# Shaping a nanobody against an ArsR family regulator

The surface this nanobody covers is built mainly from two helical stretches and a neighbouring loop, where charged and polar side chains lie beside small hydrophobic patches. It belongs to an ArsR family transcriptional regulator from Myxococcota.

Target sequence, possibly one domain of the protein: MVKSSSVATARKGTAAPRTTTKATKAAPTGEKPTCRHDDAPARRGSVGTLALARAAALFRACGDPERLRLLERLSQGEFCVSELAAESGEGLSTVSQRLRLLRTEGLVSRRREGKHIYYALSDQHVADLIQSALEHALEPRSHAHTGEEDE

Starting nanobody (VHH, 123 residues): QVQLQESGGGLVQPGGSLRLSCAASGFTFSLYWMSWVRQAPGEGREWVSDISGRDGRTFYADSVKGRFTIARDNVKNTLYLLMDSLKSDDTAVYYCARTFVGPGGKDRSVSHWGQGTQVTVSS

Predicted complex (target, then binder):
């Protein structure tokens, strides 16, 4: 059966009002902006240090065109190292090293079947990440420049 | 925005054939796995078939294997389902879906659904 990811067909009508309570009192003078340095550190709702470090490592692993090429290829299915190497024209050891790095950072997984080892993207979140980055990179420039000199 | 629009459904007799189409827009079609998923009256959604973005790798549910063929045209941004040897059990609304297909073809997650097209197999 299909697991429908009931992702977020966001029902709008999100009437979250919040309560924009207008304080109608006291029309004060114009207040100066202030920095919010003196608030107590938020303990709840903050992303933990470990999660940030892991996300940073994941982005560093993605920050190479050749590794992105592999990740995009793996978004198309499962492949063994020899298939990936043959398609790219690169050596088996080079492709294996990239796959090992990507696997260490949780971007790819491997599965043994008989004599072959197959690699794939680890999960939907990884696929979403890679596909979003590529979609953004493939967007055309939205407007032609008007010939500004110092661009 | 992602848009998926199915067409080609209809009424057909058992043993007949139909071809479904799904026009896709708002995303780079060839980057994604696409799937057909169906829902019979009173039932949950049932996965039918998947196809990879560029290299034509496919999976089929056992119930349709050998009778249905999934295909895509990345120039026209269109997904197809060719259905042969239709049976009454195939009566359902058929949805086009943009999907993630997990290792070994075991798990699927749908990111976007089409609106569906009705297929009715009845004598």
């Amino acid at each position: 059966m299909v697991k429908s990811s009931s992702v977020a067909t966001a029902r709008k009508g999100t009437a979250a009002p919040r309560t924009t309570t207008k304080a109608t009192k006291a029309a004060p003078t114009g207040e100066k902006p202030t920095c919010r340095h003196d608030d107590a550190p938020a303990r709840r709702g903050s992303v933990g240090t470990l999660a940030l470090a892991r996300a940073a490592a994941l982005f560093r692993a993605c920050g190479d065109p050749e590794r992105l090429r592999l990740l995009e290829r793996l978004s198309q299915g499962e492949f063994c190292v020899s298939e990936l190497a043959a398609e790219s024209g690169e050596g088996l050891s080079t492709v294996s090293q990239r796959l090992r790095l990507l696997r260490t950072e949780g971007l790819v997984s491997r599965r043994r079947e008989g004599k072959h080892i197959y690699y794939a993207l680890s999960d939907q979140h990884v696929a979403d990440l890679i596909q979003s980055a590529l979609e953004h990179a493939l967007e055309p420039r939205s407007h032609a420049h008007t010939g500004e000199e110092d661009e | 925005q992602v848009q998926l629009q199915e067409s080609g459904g209809g009424l057909v007799q058992p043993g007949g054939s139909l071809r479904l189409s799904c026009a896709a827009s708002g995303f780079t079609f060839s980057l994604y796995w696409m799937s057909w998923v169906r829902q019979a009256p009173g039932e949950g959604r049932e996965w039918v078939s998947d196809i990879s973005g560029r290299d034509g790798r496919t999976f089929y549910a056992d119930s349709v294997k050998g009778r249905f063929t999934i295909a895509r045209d990345n120039v026209k941004n269109t997904l197809y389902l060719l259905m042969d040897s239709l049976k009454s059990d195939d009566t359902a609304v058929y949805y086009c879906a943009r999907t993630f297909v997990g290792p070994g073809g075991k798990d699927r997650s749908v990111s976007h659904w089409g609106q569906g097209t009705q297929v009715t197999v009845s004598s």

All structures and outcomes here are estimates from computation, which only experiments could confirm. Residues are numbered sequentially along each chain, and CDR1 to CDR3 are the nanobody's binding loops. Each variant is made from, and compared with, the best design so far, called the baseline.

## 1. T28V/L31Q

What happens when CDR1 trades a hydroxyl for a methyl and a leucine for a glutamine?

Prediction: T28V/L31Q scores far below the baseline. Binder Thr28 hydrogen-bonds to target Glu135, and binder Leu31 rests against target Leu134 and Glu135. The variant cannot be placed reliably on the target. Losing either the hydroxyl or the hydrophobic packing could be responsible.

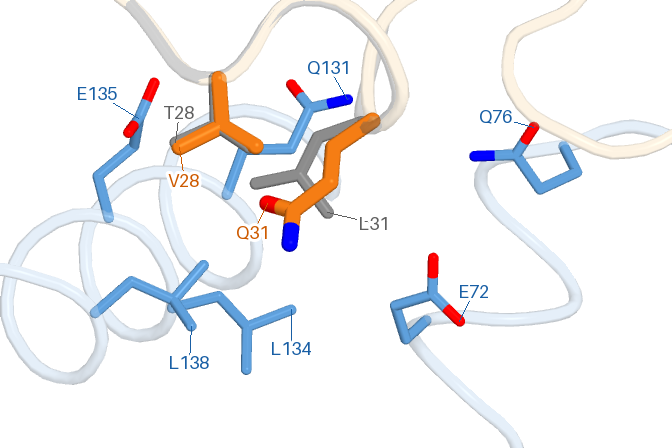
T28V/L31Q on the earlier pose, near target Leu134, Glu135 and Leu138, with old side chains gray, new ones orange and target residues blue. Only one of the repeated predictions is pictured each time, with dashes for its possible hydrogen bonds; the text counts only contacts that most of the models share.

## 2. S52I/G53Y

How does CDR2 respond when two small residues grow?

Prediction: S52I/G53Y is strongly disfavored by the calculation. Binder Ser52 only grazes target Gln76, while the backbone of binder Gly53 hydrogen-bonds to it. No dependable complex emerges afterward, perhaps because the added bulk prevents this close approach.

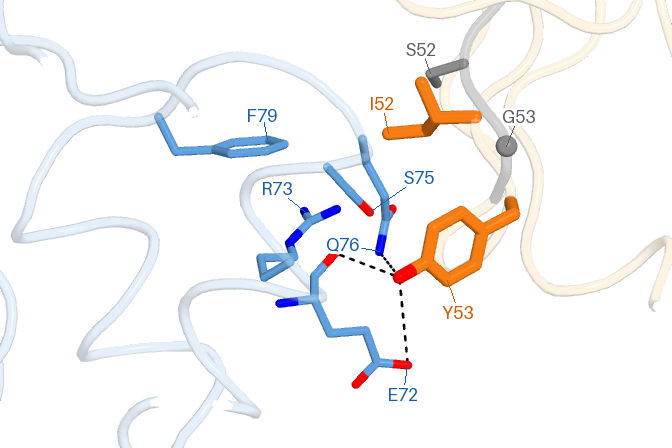
S52I/G53Y with target Glu72, Ser75, Gln76 and Phe79.

## 3. F100Y

Does adding a hydroxyl to a CDR3 ring matter?

Prediction: With F100Y the modelled interface improves, and this variant becomes the baseline. Binder Tyr100 lies against target Asp123, Gln124 and Ala127, just as phenylalanine does, though the pose shifts. A ring with a polar tip may suit this partly polar patch, but no new contact at this position explains the gain.

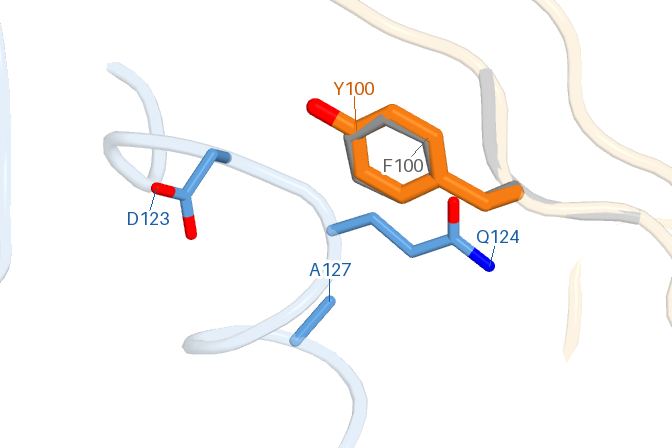
F100Y with target Asp123, Gln124 and Ala127, the old binder overlaid on the new pose.

## 4. R57S/P103F/S109E

What if CDR2 gives up an arginine while CDR3 gains an aromatic ring and an acid?

Prediction: The modelled interface deteriorates sharply with R57S/P103F/S109E. In the baseline, binder Arg57 hydrogen-bonds to the backbone of target Glu78, touches Phe79 and forms a salt bridge with Glu83. Binder Pro103 meets target Ala120, and binder Ser109 hydrogen-bonds to target Gln124. The variant's placement is uncertain, and the three effects cannot be separated.

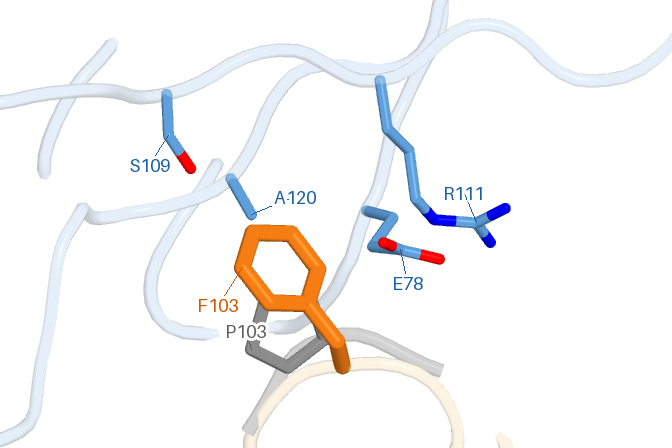
P103F on the earlier pose, with target Glu78, Arg111 and Ala120.

## 5. G53Y

What does tyrosine at binder position 53 do by itself?

Prediction: G53Y scores far below the baseline. This change alone leaves no trustworthy pose. Glycine permits tight approaches and unusual backbone angles, and either may be needed for its backbone hydrogen bond to target Gln76.

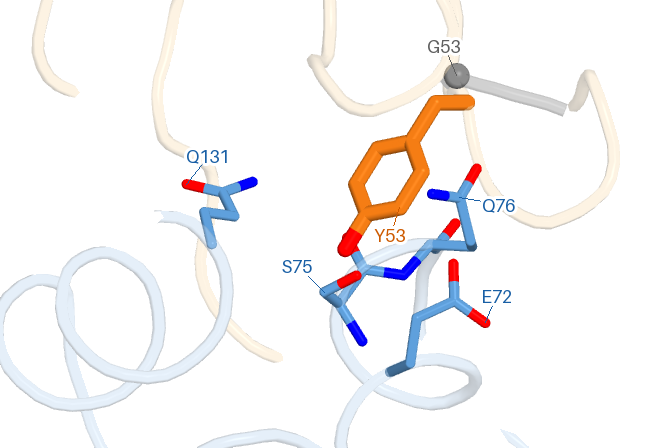
G53Y on the earlier pose, with target Glu72, Gln76 and Gln131.

## 6. F27W/R57K/P103L

Suppose each loop takes one change that keeps its broad chemical class. What follows?

Prediction: The calculation heavily disfavors F27W/R57K/P103L. Binder Phe27 hardly reaches target Glu135, whereas binder Arg57 engages target Glu78, Phe79 and Glu83, and binder Pro103 touches target Ala120. The variant finds no convincing arrangement. Losing proline's rigidity is one possible cause among several.

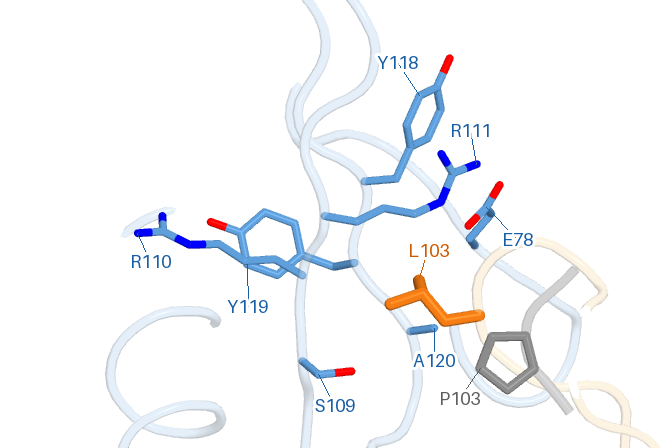
P103L with target Glu78, Arg111, Tyr118 and Ala120.

## 7. R54S/P103Y/V110H

How does a shorter side chain in CDR2 combine with two aromatic ones in CDR3?

Prediction: R54S/P103Y/V110H scores far below the baseline. Binder Arg54 forms a salt bridge with target Glu72, which serine cannot do. The binder also loses the proline beside target Ala120, while its Val110 has no consistent partner. Without a credible model of the new complex, the lost charge pair is only a suspect.

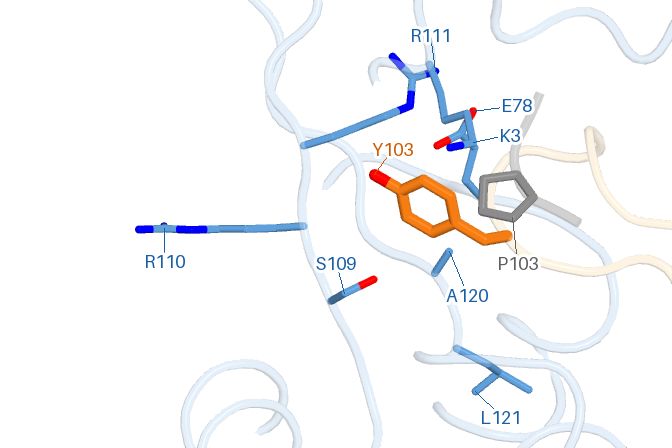
P103Y with target Glu78, Arg111, Ala120 and Leu121.

## 8. T28N/R54L

What comes of an amide in CDR1 and a leucine in CDR2?

Prediction: Under T28N/R54L the modelled interface deteriorates greatly. Both original residues engage target acids, binder Thr28 at Glu135 and binder Arg54 at Glu72. Asparagine offers different hydrogen-bond geometry and leucine has no charge, so either could explain why the variant's position is unresolved.

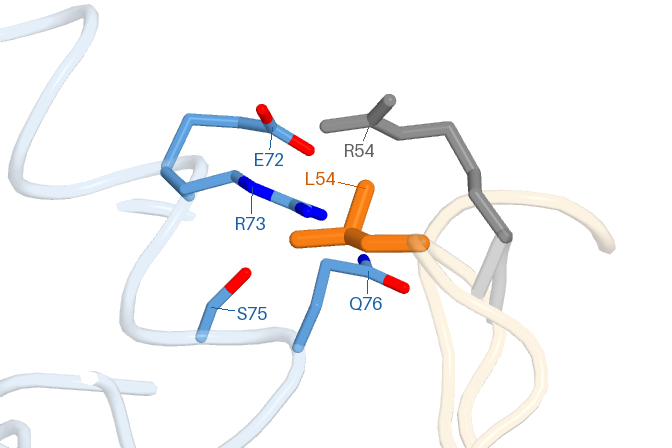
R54L on the earlier pose, with target Glu72, Arg73 and Gln76.

## 9. W33D

Can aspartate stand in for the CDR1 tryptophan?

Prediction: W33D is strongly disfavored by the calculation. Binder Trp33 hydrogen-bonds to the backbone of target Ser75 and leans on Gln76. Aspartate has neither the ring's NH donor nor its broad face, which probably explains why no reliable pose remains.

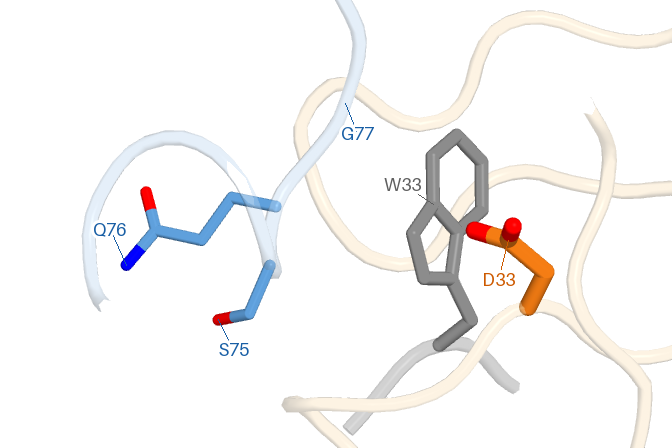
W33D with target Ser75, Gln76 and Gly77.

## 10. S52N

What about exchanging one small polar residue for another in CDR2?

Prediction: S52N scores far below the baseline. Binder Ser52 makes only glancing contact with target Gln76, yet the variant cannot be positioned with confidence. The contacts do not explain so large a loss.

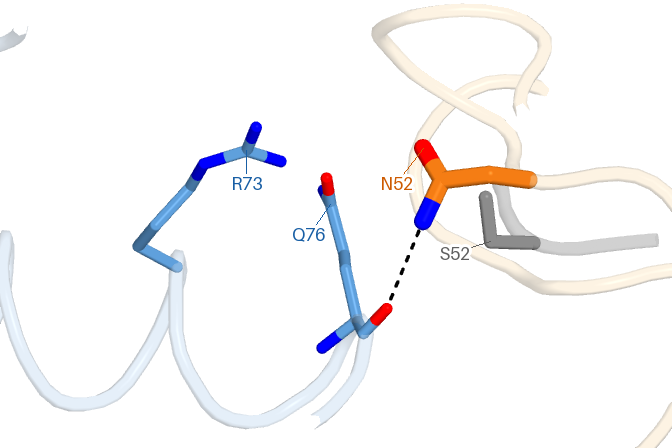
S52N with target Arg73 and Gln76.

## 11. Y100W

Does ring size matter at binder position 100?

Prediction: Y100W scores about level with the baseline, so tyrosine stays. The pose moves, but tryptophan covers the same target residues, Asp123, Gln124 and Ala127. This patch appears to accept a larger ring without rewarding it.

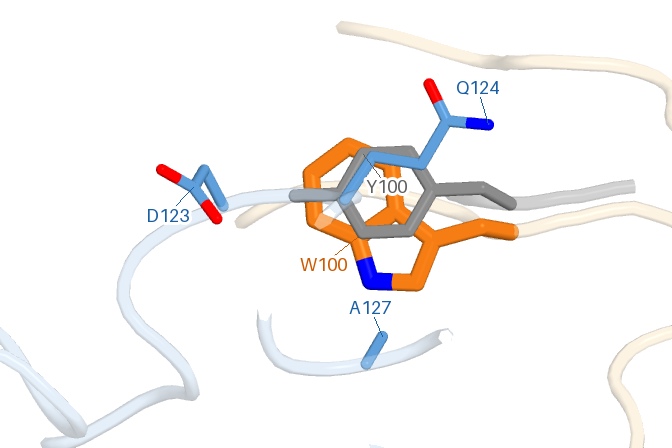
Y100W with target Asp123, Gln124 and Ala127.

## 12. Y100Q/P103F

What if CDR3 loses an aromatic ring at one position and gains one at another?

Prediction: The modelled interface deteriorates severely with Y100Q/P103F. Binder Tyr100 covers the patch around target Ala127, and binder Pro103 meets target Ala120. Where their replacements sit is unclear. Every variant lacking Pro103 so far fares poorly, but each carries other changes too.

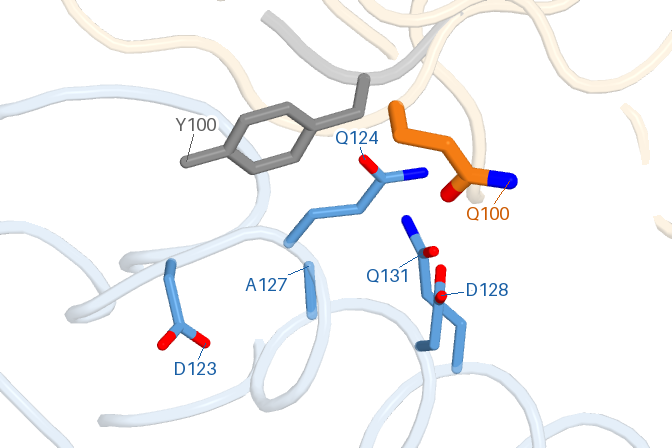
Y100Q on the earlier pose, with target Asp123, Gln124 and Ala127.

## 13. S52V/S109D

How do two serines fare as valine and aspartate?

Prediction: S52V/S109D is heavily disfavored by the calculation. Binder Ser52 skims target Gln76, and binder Ser109 hydrogen-bonds to target Gln124. The variant has no well-defined pose. Branching in CDR2 or a new charge in CDR3 might be the cause.

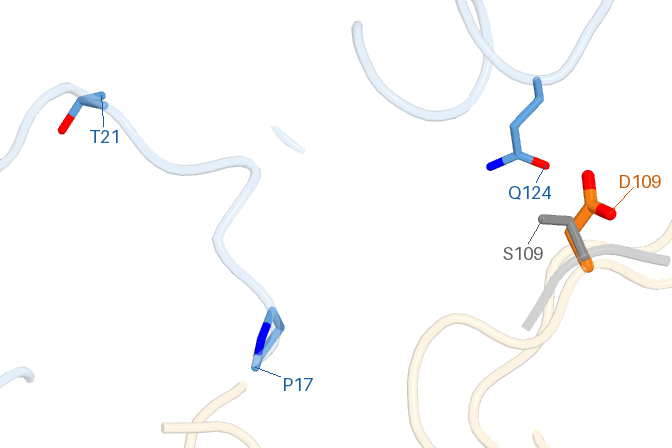
S109D with target Pro17, Thr21 and Gln124.

## 14. S30Y/G104E

What happens with a tyrosine in CDR1 and a glutamate replacing a CDR3 glycine?

Prediction: S30Y/G104E scores above the baseline, and both changes carry forward. Binder Glu104 keeps glycine's backbone hydrogen bond to target Glu78 and adds packing and a salt bridge with target Arg111, despite the like charge of target Glu113 nearby. Binder Tyr30, like the serine, only brushes target Gln76, and now Leu138 as well. The pose shifts, and binder Pro103 leaves target Ala120. The salt bridge is a plausible source of the gain, though neither change is tested alone.

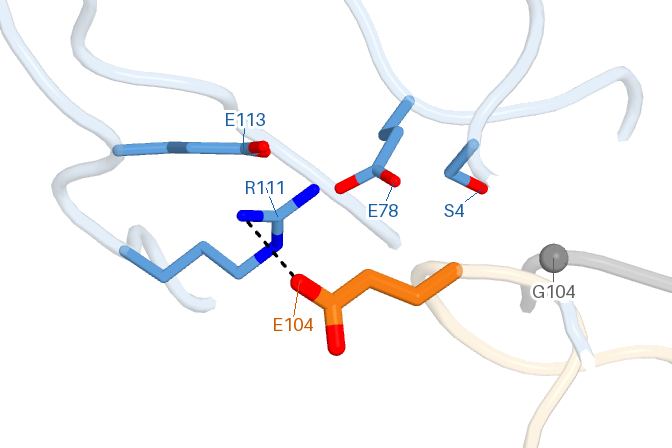
G104E with target Glu78, Arg111 and Glu113.

## 15. S52N/R57W/F59L

How does asparagine at binder position 52 behave alongside two other CDR2 changes?

Prediction: S52N/R57W/F59L is favored by the calculation and becomes the baseline. Binder Asn52 hydrogen-bonds to the backbone of target Gln76, a residue that serine scarcely reaches. Binder Trp57 keeps arginine's packing against target Gly77 and Phe79 but gives up its hydrogen bond to the Glu78 backbone. Binder position 59 has no steady contact before or after.

As the pose adjusts, binder Pro103 meets target Glu78, and binder Glu104 is no longer close to target Glu113. S52N alone is strongly disfavored on an earlier baseline, so its effect seems to depend on the surrounding sequence. No single change can claim the gain.

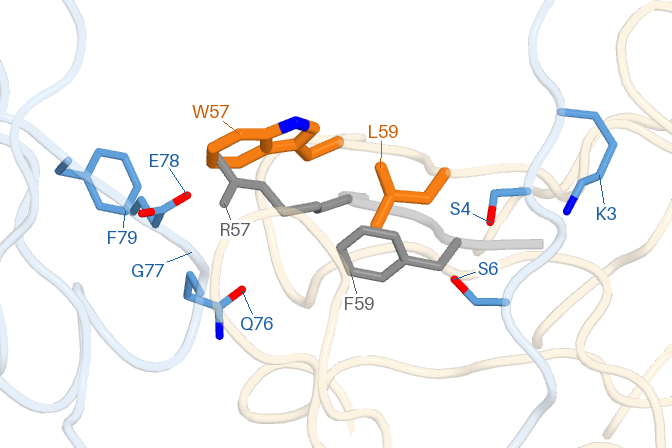
R57W/F59L with target Gln76, Gly77, Glu78 and Phe79.

## 16. L31Y/D55E/S111H

What if one side chain grows in each loop?

Prediction: L31Y/D55E/S111H scores far below the baseline. Binder Leu31 nestles among target Glu72, Leu134 and Glu135, and binder Asp55 forms a salt bridge with target Arg73. Binder Ser111 has no regular partner. The variant's orientation is doubtful, possibly through crowding at position 31 or a misplaced charge at 55.

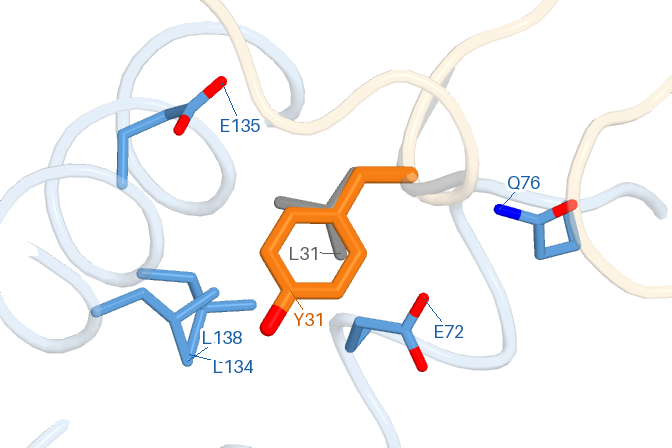
L31Y on the earlier pose, with target Glu72, Leu134 and Glu135.

## 17. F27L/Y32N

What follows when two CDR1 aromatics become smaller residues?

Prediction: With F27L/Y32N the modelled interface deteriorates sharply. Binder Tyr32 lies against target Gln131 and Glu135 and hydrogen-bonds to the latter, which binder Phe27 merely grazes. No secure pose results. Asparagine may be too short to replace tyrosine, or Phe27 may support the loop's shape.

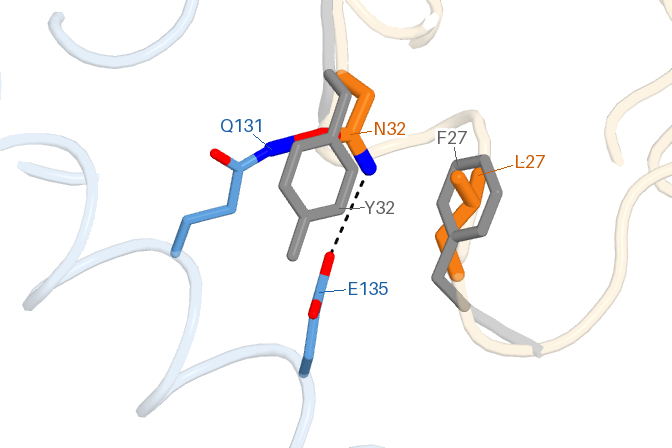
F27L/Y32N with target Gln131 and Glu135.

## What this target wants from a binder

The best design carries S30Y/S52N/R57W/F59L/F100Y/G104E. It scores far above the start, and its interface is predicted with confidence.

Final sequence: QVQLQESGGGLVQPGGSLRLSCAASGFTFYLYWMSWVRQAPGEGREWVSDINGRDGWTLYADSVKGRFTIARDNVKNTLYLLMDSLKSDDTAVYYCARTYVGPEGKDRSVSHWGQGTQVTVSS

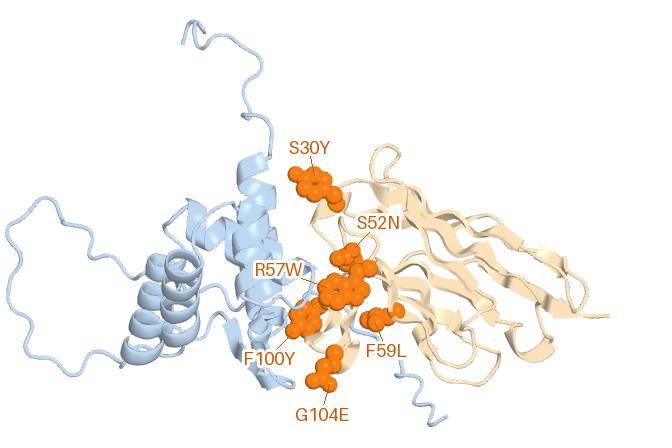
The whole final complex, with the target pale blue, the binder pale orange and side chains that differ from the start as orange spheres.

Along the target helix bearing Gln131 and Glu135, the predictions favor keeping the binder's hydroxyl-bearing Thr28 and Tyr32 and its aliphatic Leu31. Around target Ser75 and Gln76, they favor binder Trp33 and Gly53, each supported by an isolated change. Binder Arg54 and Asp55 complement the charges of target Glu72 and Arg73. Binder Asn52 and Trp57 are favored as part of a set with Leu59.

In CDR3, the predictions favor tyrosine or tryptophan at position 100 and an acid at 104 facing target Arg111, the latter tested only with binder Tyr30. Binder Pro103 and Ser109 are worth keeping, though their individual importance is unproven.

The changes to avoid, by these calculations, are bulk at binder position 53, a small acid at 33, and combinations that strip the partners of target Glu72 or Glu135. Binder position 52 is best judged together with its neighbours.